# Nanobody swaps against a methyltransferase DNA-binding domain protein

The target was Methylated-DNA-[protein]-cysteine S-methyltransferase DNA binding domain-containing protein, from Alteromonadales.

Target sequence: MIKHVESLSETDKLTPAERIWHTVRLIPPGKVAAYGKIADLAGLPGRARYVGYCLRNLPDSLTLPWHRVLLSSGQIAFKAGTPQAIRQQALLENEHVRVSNNRVNLTEFGWQPSLDVLLHELVF

Starting nanobody, numbered sequentially along the chain: EVQLVESGGGLVQPGGSLTLSCAASGSTSNIRAMAWYRQAPGKKRELVAGILRSGYAAYMDSVKGRFTISRDNAKNSVYLQMNSLRAEDTAVYYCAAIVLTYGSGLRLLRYWGQGTLVTVSS

The two are predicted to dock like this:
Amino acid sequence: MIKHVESLSETDKLTPAERIWHTVRLIPPGKVAAYGKIADLAGLPGRARYVGYCLRNLPDSLTLPWHRVLLSSGQIAFKAGTPQAIRQQALLENEHVRVSNNRVNLTEFGWQPSLDVLLHELVF
Amino acid sequence: EVQLVESGGGLVQPGGSLTLSCAASGSTSNIRAMAWYRQAPGKKRELVAGILRSGYAAYMDSVKGRFTISRDNAKNSVYLQMNSLRAEDTAVYYCAAIVLTYGSGLRLLRYWGQGTLVTVSS
């Protein structure tokens, strides 16, 4: 009983910012993602800087795991030694993500969305 | 509307390899993701691998490292390279396309191909 076509869902339009926020919310504890990967998953390839903008401009009512988003090298975007970098490192280490020299190993800790998440949550 | 045609199924020995192809035609510009599902006799259809328009791919656990999904945007085609095949991979494999349409809101539609049989047997 397989239809040629079926309706999966009817959704409201998500703005580019809402797509980014939704995508970041899906990063599980203990995993991290580069700004560019978040942009790609949110259907906004090439928009890594825009991801940064969206995370700096969160509505006051939103709580997101912004600490799980890093530069493509695995580096924390805040300069080493600043209060912001220290806070981000502490949040990551509380989730058992190893941070060394302001950097996380993306091969070890990089988020790989599950197939279910990919096809049900990240189709923009 | 999108039409999907699978090909490449057949009989193969355990440990062998096979490449499945799925050609999409019709209104293909709105395809956001393509996927392969499979259904073994007496079992529910299961999602095997998927690939986003960006090229990001993911796999069910039992096929990771053995199967690779890829996409050729110029041919509107998706491929499933299946290596190290096992008897439990025997199934009808279905291509699917996930399409976003724009009307009074966003709507997700899933189109199905007719399937191609893969049999892994000594």

None of these binders was made or assayed, so every structure and outcome is a prediction.

## 1. R32A + L106V

In the starting nanobody, CDR1 Arg32 rested on target Val123 and Phe124 and hydrogen-bonded to the latter's backbone. CDR3 Leu106 paired backbones with target Thr11 and lay against Thr11, Asp12 and Lys13.

The candidate underperformed in silico, leaving the starting design as the current lead. It could not be placed reliably on the target. Shorter side chains may have sacrificed contact, but neither swap was isolated.

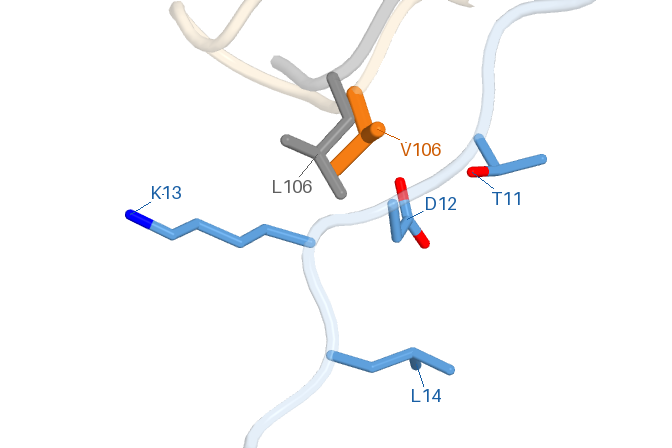
L106V near target Thr11, Asp12, Lys13 and Leu14, with the old side chain gray, the new one orange and target residues blue. These views use one predicted model apiece and draw its polar contacts as dashes; the text counts only contacts that most of the models share.

## 2. A35N + Y111N

Ala35 in CDR1 only grazed target Leu119, while Tyr111 in CDR3 leaned on target Val5.

The calculation strongly disfavored this pair, and it was dropped. No dependable model of the complex emerged. Polar asparagines may be poor partners for these hydrophobic neighbors.

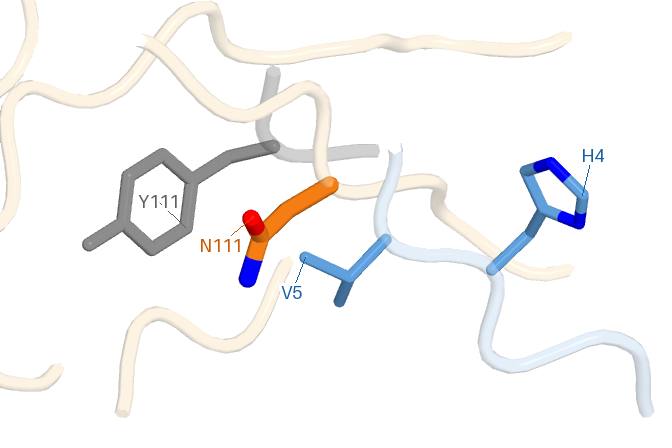
Y111N beside target His4 and Val5.

## 3. R110I

CDR3 Arg110 lay against Glu6 and Leu8 on the target's N-terminal strand, holding Glu6 through both backbone pairing and a salt bridge.

This swap was expected to hurt and was not kept. Its binding geometry was uncertain. Isoleucine cannot form a salt bridge, a loss that may have mattered with the rest of CDR3 unchanged.

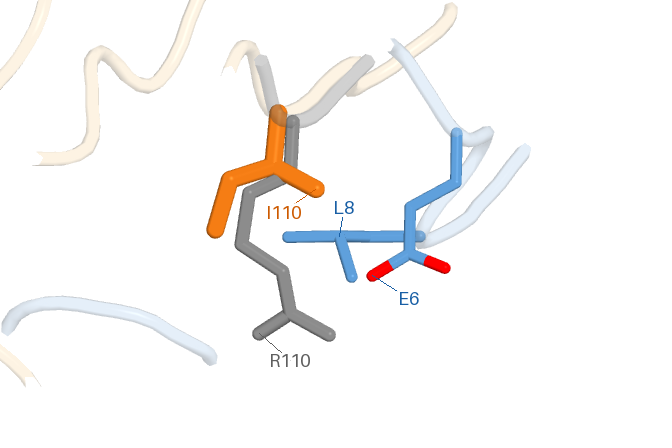
R110I beside target Glu6 and Leu8.

## 4. A58V + I98P

CDR2 Ala58 sat against Leu115 and Leu118 on a target helix, and CDR3 Ile98 touched target Leu8 and Val123.

The candidate underperformed the current lead by a wide margin in silico. Its contacts could not be assigned with confidence. Branched valine might crowd the helix, and proline, which lacks a backbone NH, might distort the base of CDR3.

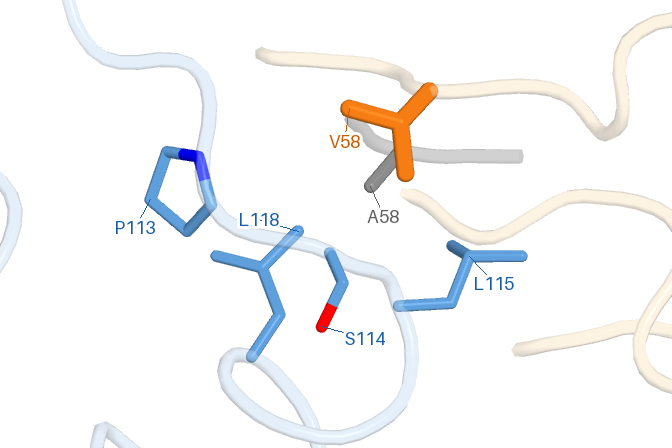
A58V with target Pro113, Ser114, Leu115 and Leu118.

## 5. I51L + S104H

Neither Ile51 in CDR2 nor Ser104 in CDR3 touched the target consistently.

Together the swaps were disfavored by the calculation, and the current lead stood. The prediction gave no trustworthy arrangement, and the contacts did not explain the result.

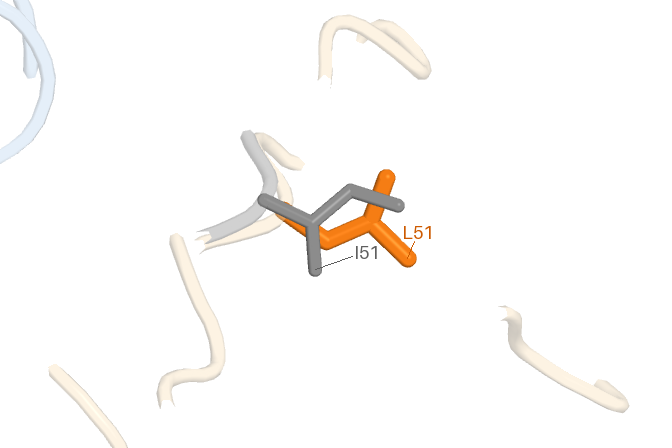
I51L, with no target residue near enough to be drawn.

## 6. A58M

This candidate changed only Ala58, whose methyl group met target Leu115 and Leu118.

Methionine underperformed in silico, so alanine stayed. Although the complex was too uncertain to inspect, the single swap suggested that a long side chain fits poorly against this part of the helix.

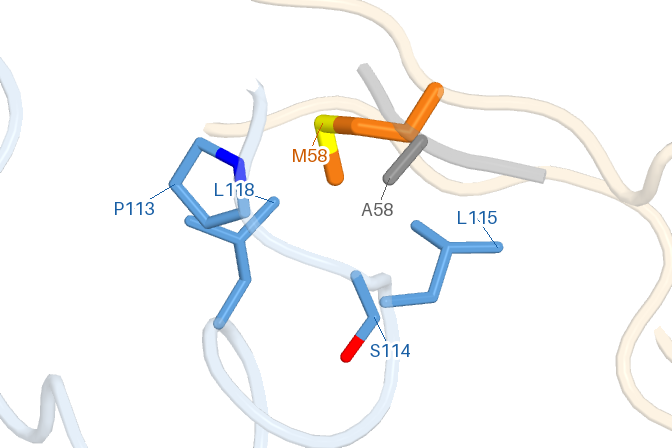
A58M with target Pro113, Ser114, Leu115 and Leu118.

## 7. L108K

CDR3 Leu108 paired its backbone with target Leu8 and Ser9 and nestled against Leu8 and Val123.

The calculation favored the swap, and this candidate became the current lead. Lys108 kept those contacts and added hydrogen bonds to the backbone of target Leu119 and His120. Its hydrocarbon stem probably stood in for leucine while its amine reached carbonyls at the helix end. That apparently outweighed losing contact between binder Ile98 and target Leu8, and between binder Leu106 and target Lys13.

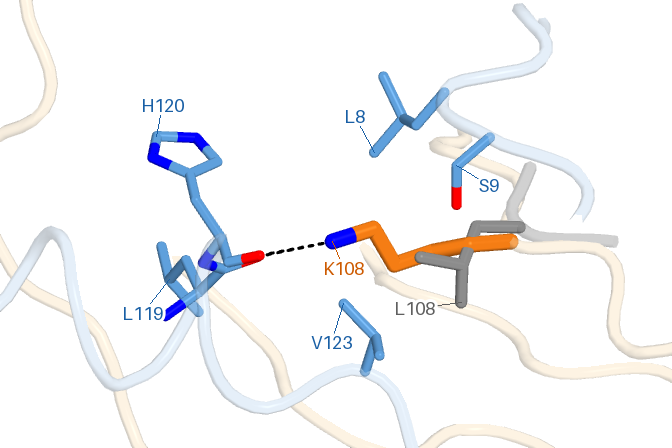
L108K among target Leu8, Ser9, Leu119, His120 and Val123.

## 8. A58W + Y111I

In the current lead, Ala58 touched target Leu115 and Leu118, and Tyr111 touched target His4 and Val5.

These swaps were expected to hurt considerably and were discarded. Trp58 spread over target Ser114, Leu115 and Leu118 and hydrogen-bonded to the Pro113 backbone, while Ile111 kept only Val5. Binder Ser54 and Ile98 gained contacts, but framework Leu47 lost target Leu119. Tryptophan may have displaced the helix, consistent with the other enlargements of Ala58, though losing the Tyr111 ring could also have contributed.

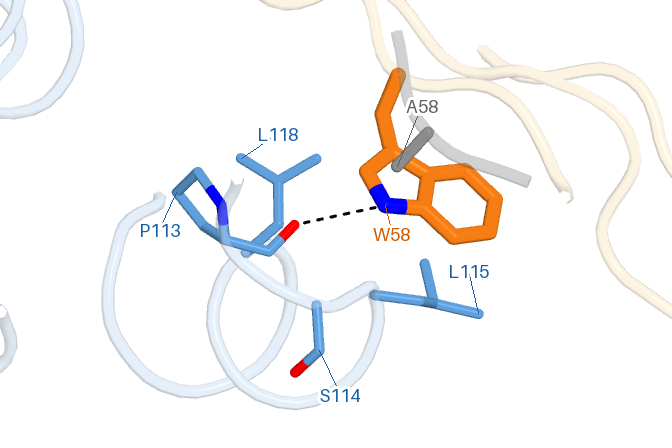
A58W with target Pro113, Ser114, Leu115 and Leu118.

## 9. K108W + R110W

Binder Lys108 linked the target strand at Leu8 and Ser9 to the helix backbone at Leu119 and His120. Binder Arg110 formed the salt bridge to target Glu6.

In silico, the double tryptophan greatly underperformed the current lead. No credible bound orientation was found. Bulky rings may have crowded the strand while removing the charged groups that made polar contacts.

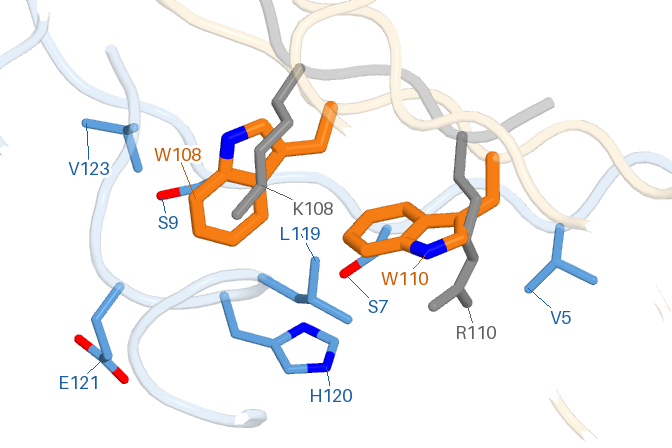
K108W + R110W with target residues including Val5, Ser7, Ser9, Leu119, His120 and Val123.

## 10. R110F

Binder Arg110 still lay across target Glu6 and Leu8, with backbone and charge pairing to Glu6.

Phenylalanine was disfavored by the calculation and set aside. Phe110 touched Glu6, but its backbone now paired with target His4. Binder Tyr111 gained target Lys3, while binder Tyr102 lost target Lys13. Backbone bonds from binder Leu106 to target Thr11 and binder Lys108 to target Leu8 also disappeared, suggesting that the ring pushed the strands out of register.

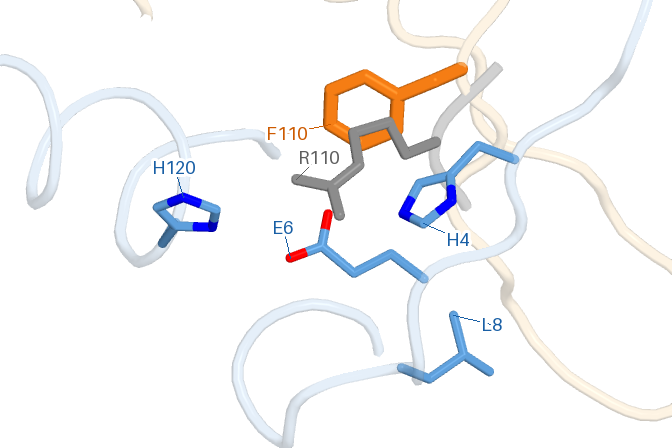
R110F near target His4, Glu6, Leu8 and His120.

## 11. G50Y + K108L

CDR2 Gly50 just brushed target Leu115 and Leu118. Binder Lys108 paired with the target strand and reached the backbone of Leu119 and His120.

The calculation heavily disfavored this candidate, so Gly50 and Lys108 remained. The binding mode was unresolved. Restoring leucine presumably surrendered the gain of candidate 7, and tyrosine may additionally have collided with the helix.

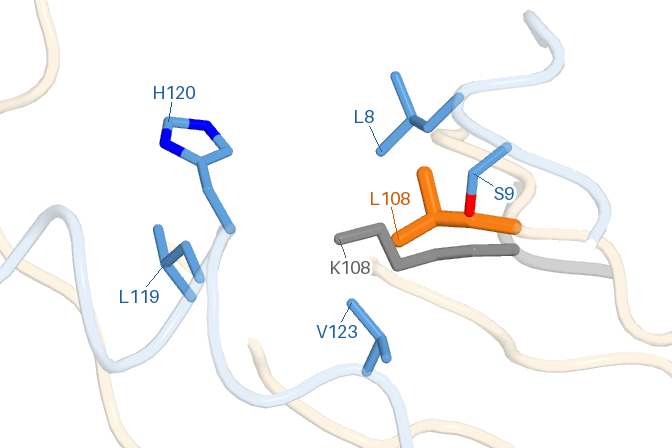
K108L laid onto the earlier design's pose, with target Leu8, Ser9, Leu119, His120 and Val123.

## 12. R32M

Arg32 of the current lead rested against the target's terminal Phe124.

The swap was expected to hurt and was not adopted. Met32 still touched Phe124, while binder Lys108 lost target Val123 and gained a hydrogen bond to the Leu122 backbone. These shifts offered no clear explanation, though arginine's polar tip may suit the chain end better.

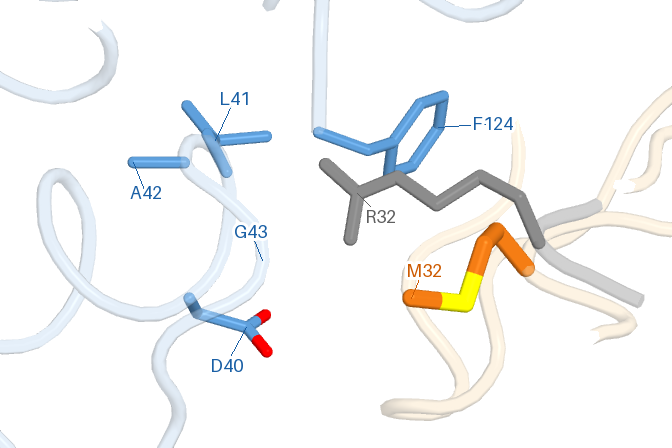
R32M near target Asp40, Leu41, Ala42, Gly43 and Phe124.

## 13. G105K + R110I

CDR3 Gly105 made only glancing contact with target Thr11 and Lys13. Binder Arg110 covered target Glu6 and Leu8 and supplied the Glu6 salt bridge.

This candidate far outperformed the current lead in silico and replaced it. Lys105 lay along target Glu10 and Thr11 and formed a salt bridge with Asp12. Ile110 gave up the Glu6 salt bridge but preserved the backbone pairing and packing. Binder Trp112 gained a hydrogen bond to Glu6, binder Ile98 regained target Leu8, and binder Tyr102 lost target Lys13.

R110I alone had underperformed in candidate 3, so Lys105, Lys108 or both may have made the old salt bridge dispensable. Without a separate G105K candidate, the credit could not be divided.

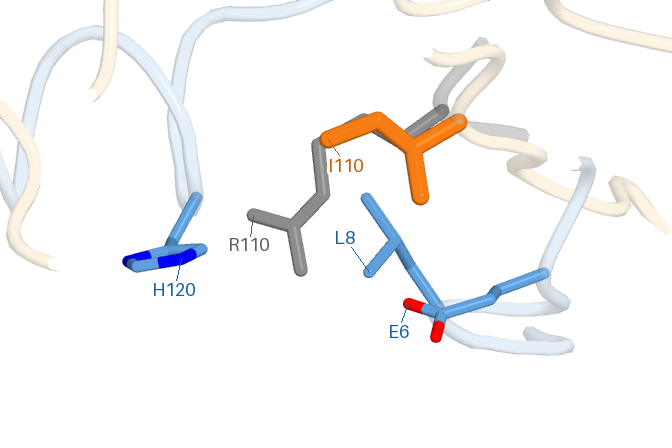
R110I with target Glu6, Leu8 and His120.

## 14. L52W + Y59V

In CDR2, Leu52 contacted target Leu118 and Leu122, while Tyr59 scarcely reached target Leu115.

The pair was sharply disfavored by the calculation, and neither swap was retained. Trp52 settled on target Leu115, Leu118 and Leu119, and Val59 had no persistent contact. Binder Met60 picked up Leu115, while binder Ala58 lost Leu118. The large ring may have disturbed the fit against the helix, or removing tyrosine may have unsettled CDR2.

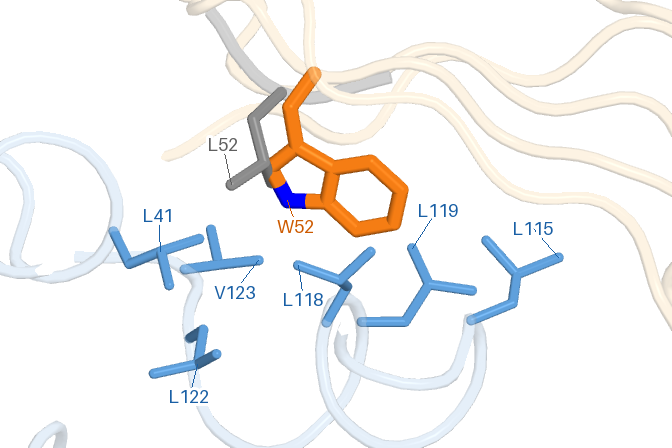
L52W among target Leu41, Leu115, Leu118, Leu119, Leu122 and Val123.

## 15. A33M + L106V

CDR1 Ala33 lay at the edge of contact with target Leu119 and Val123. Binder Leu106 paired backbones with target Thr11 and touched Lys13.

These swaps were expected to help, and both entered the current lead. Met33 reached target Leu118 and Leu119, while Val106 kept leucine's contacts. Binder Arg32 gained a hydrogen bond to the target Leu41 backbone, binder Ser54 bonded to target Asp40, and binder Tyr56 met target Gln112. Arg32 lost target Val123, and binder Leu52 lost target Leu118 and Leu122.

Flexible methionine plausibly filled hydrophobic space beside the helix, although neither swap was examined alone.

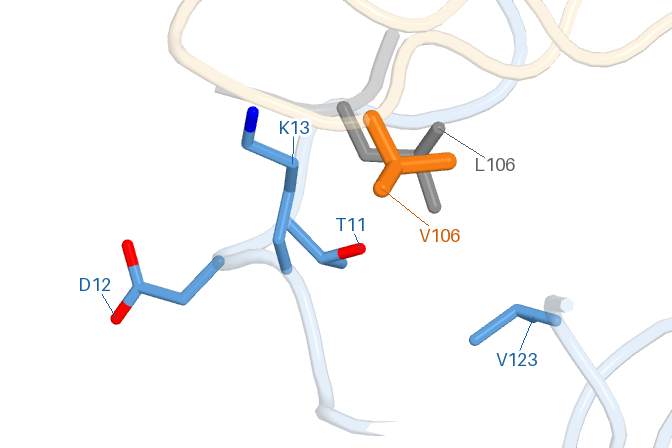
L106V near target Thr11, Asp12, Lys13 and Val123.

## The final design

Candidate 15 was the best overall. It carried A33M + G105K + L106V + L108K + R110I and far outperformed the starting nanobody in silico, with a confidently predicted interface.

Final sequence: EVQLVESGGGLVQPGGSLTLSCAASGSTSNIRMMAWYRQAPGKKRELVAGILRSGYAAYMDSVKGRFTISRDNAKNSVYLQMNSLRAEDTAVYYCAAIVLTYGSKVRKLIYWGQGTLVTVSS

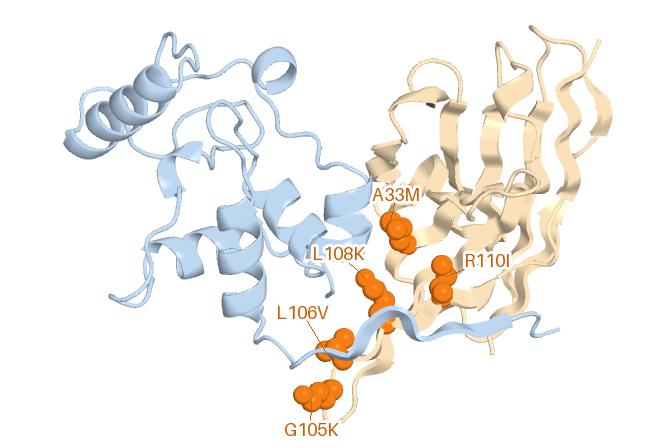
The whole final complex, with the target pale blue, the binder pale orange and side chains that differ from the start as orange spheres.

## What this target wants from a binder

The predictions favored an extended CDR3 running along the target's N-terminal strand. Binder positions 106, 108 and 110 and framework Trp112 paired backbones with the stretch from His4 to Thr11, and binder Tyr111 covered target Val5. Lysine at 108 was the only gain isolated by a single swap, combining hydrophobic contact with hydrogen bonding to the helix backbone. Binder Lys105 and Arg107 complemented the charges of target Asp12 and Glu10. Isoleucine at 110 was favored only alongside Lys105 and Lys108.

Against the leucine-rich target helix, the preferred binder surface was hydrophobic and moderate in size: Met33, Leu47, Ile98 and a small Ala58. Around it, binder Arg32, Ser54 and Tyr56 supplied hydrogen bonds, with Arg32 also resting on target Phe124.

The calculation disfavored enlarging Ala58, replacing Arg32 and putting aromatic rings at 110. Candidates with bulky rings at binder positions 50, 52 or 108, proline at 98, asparagine at 35, or replacements for Tyr59 or Tyr111 were strongly disfavored too, although those warnings came only from paired swaps.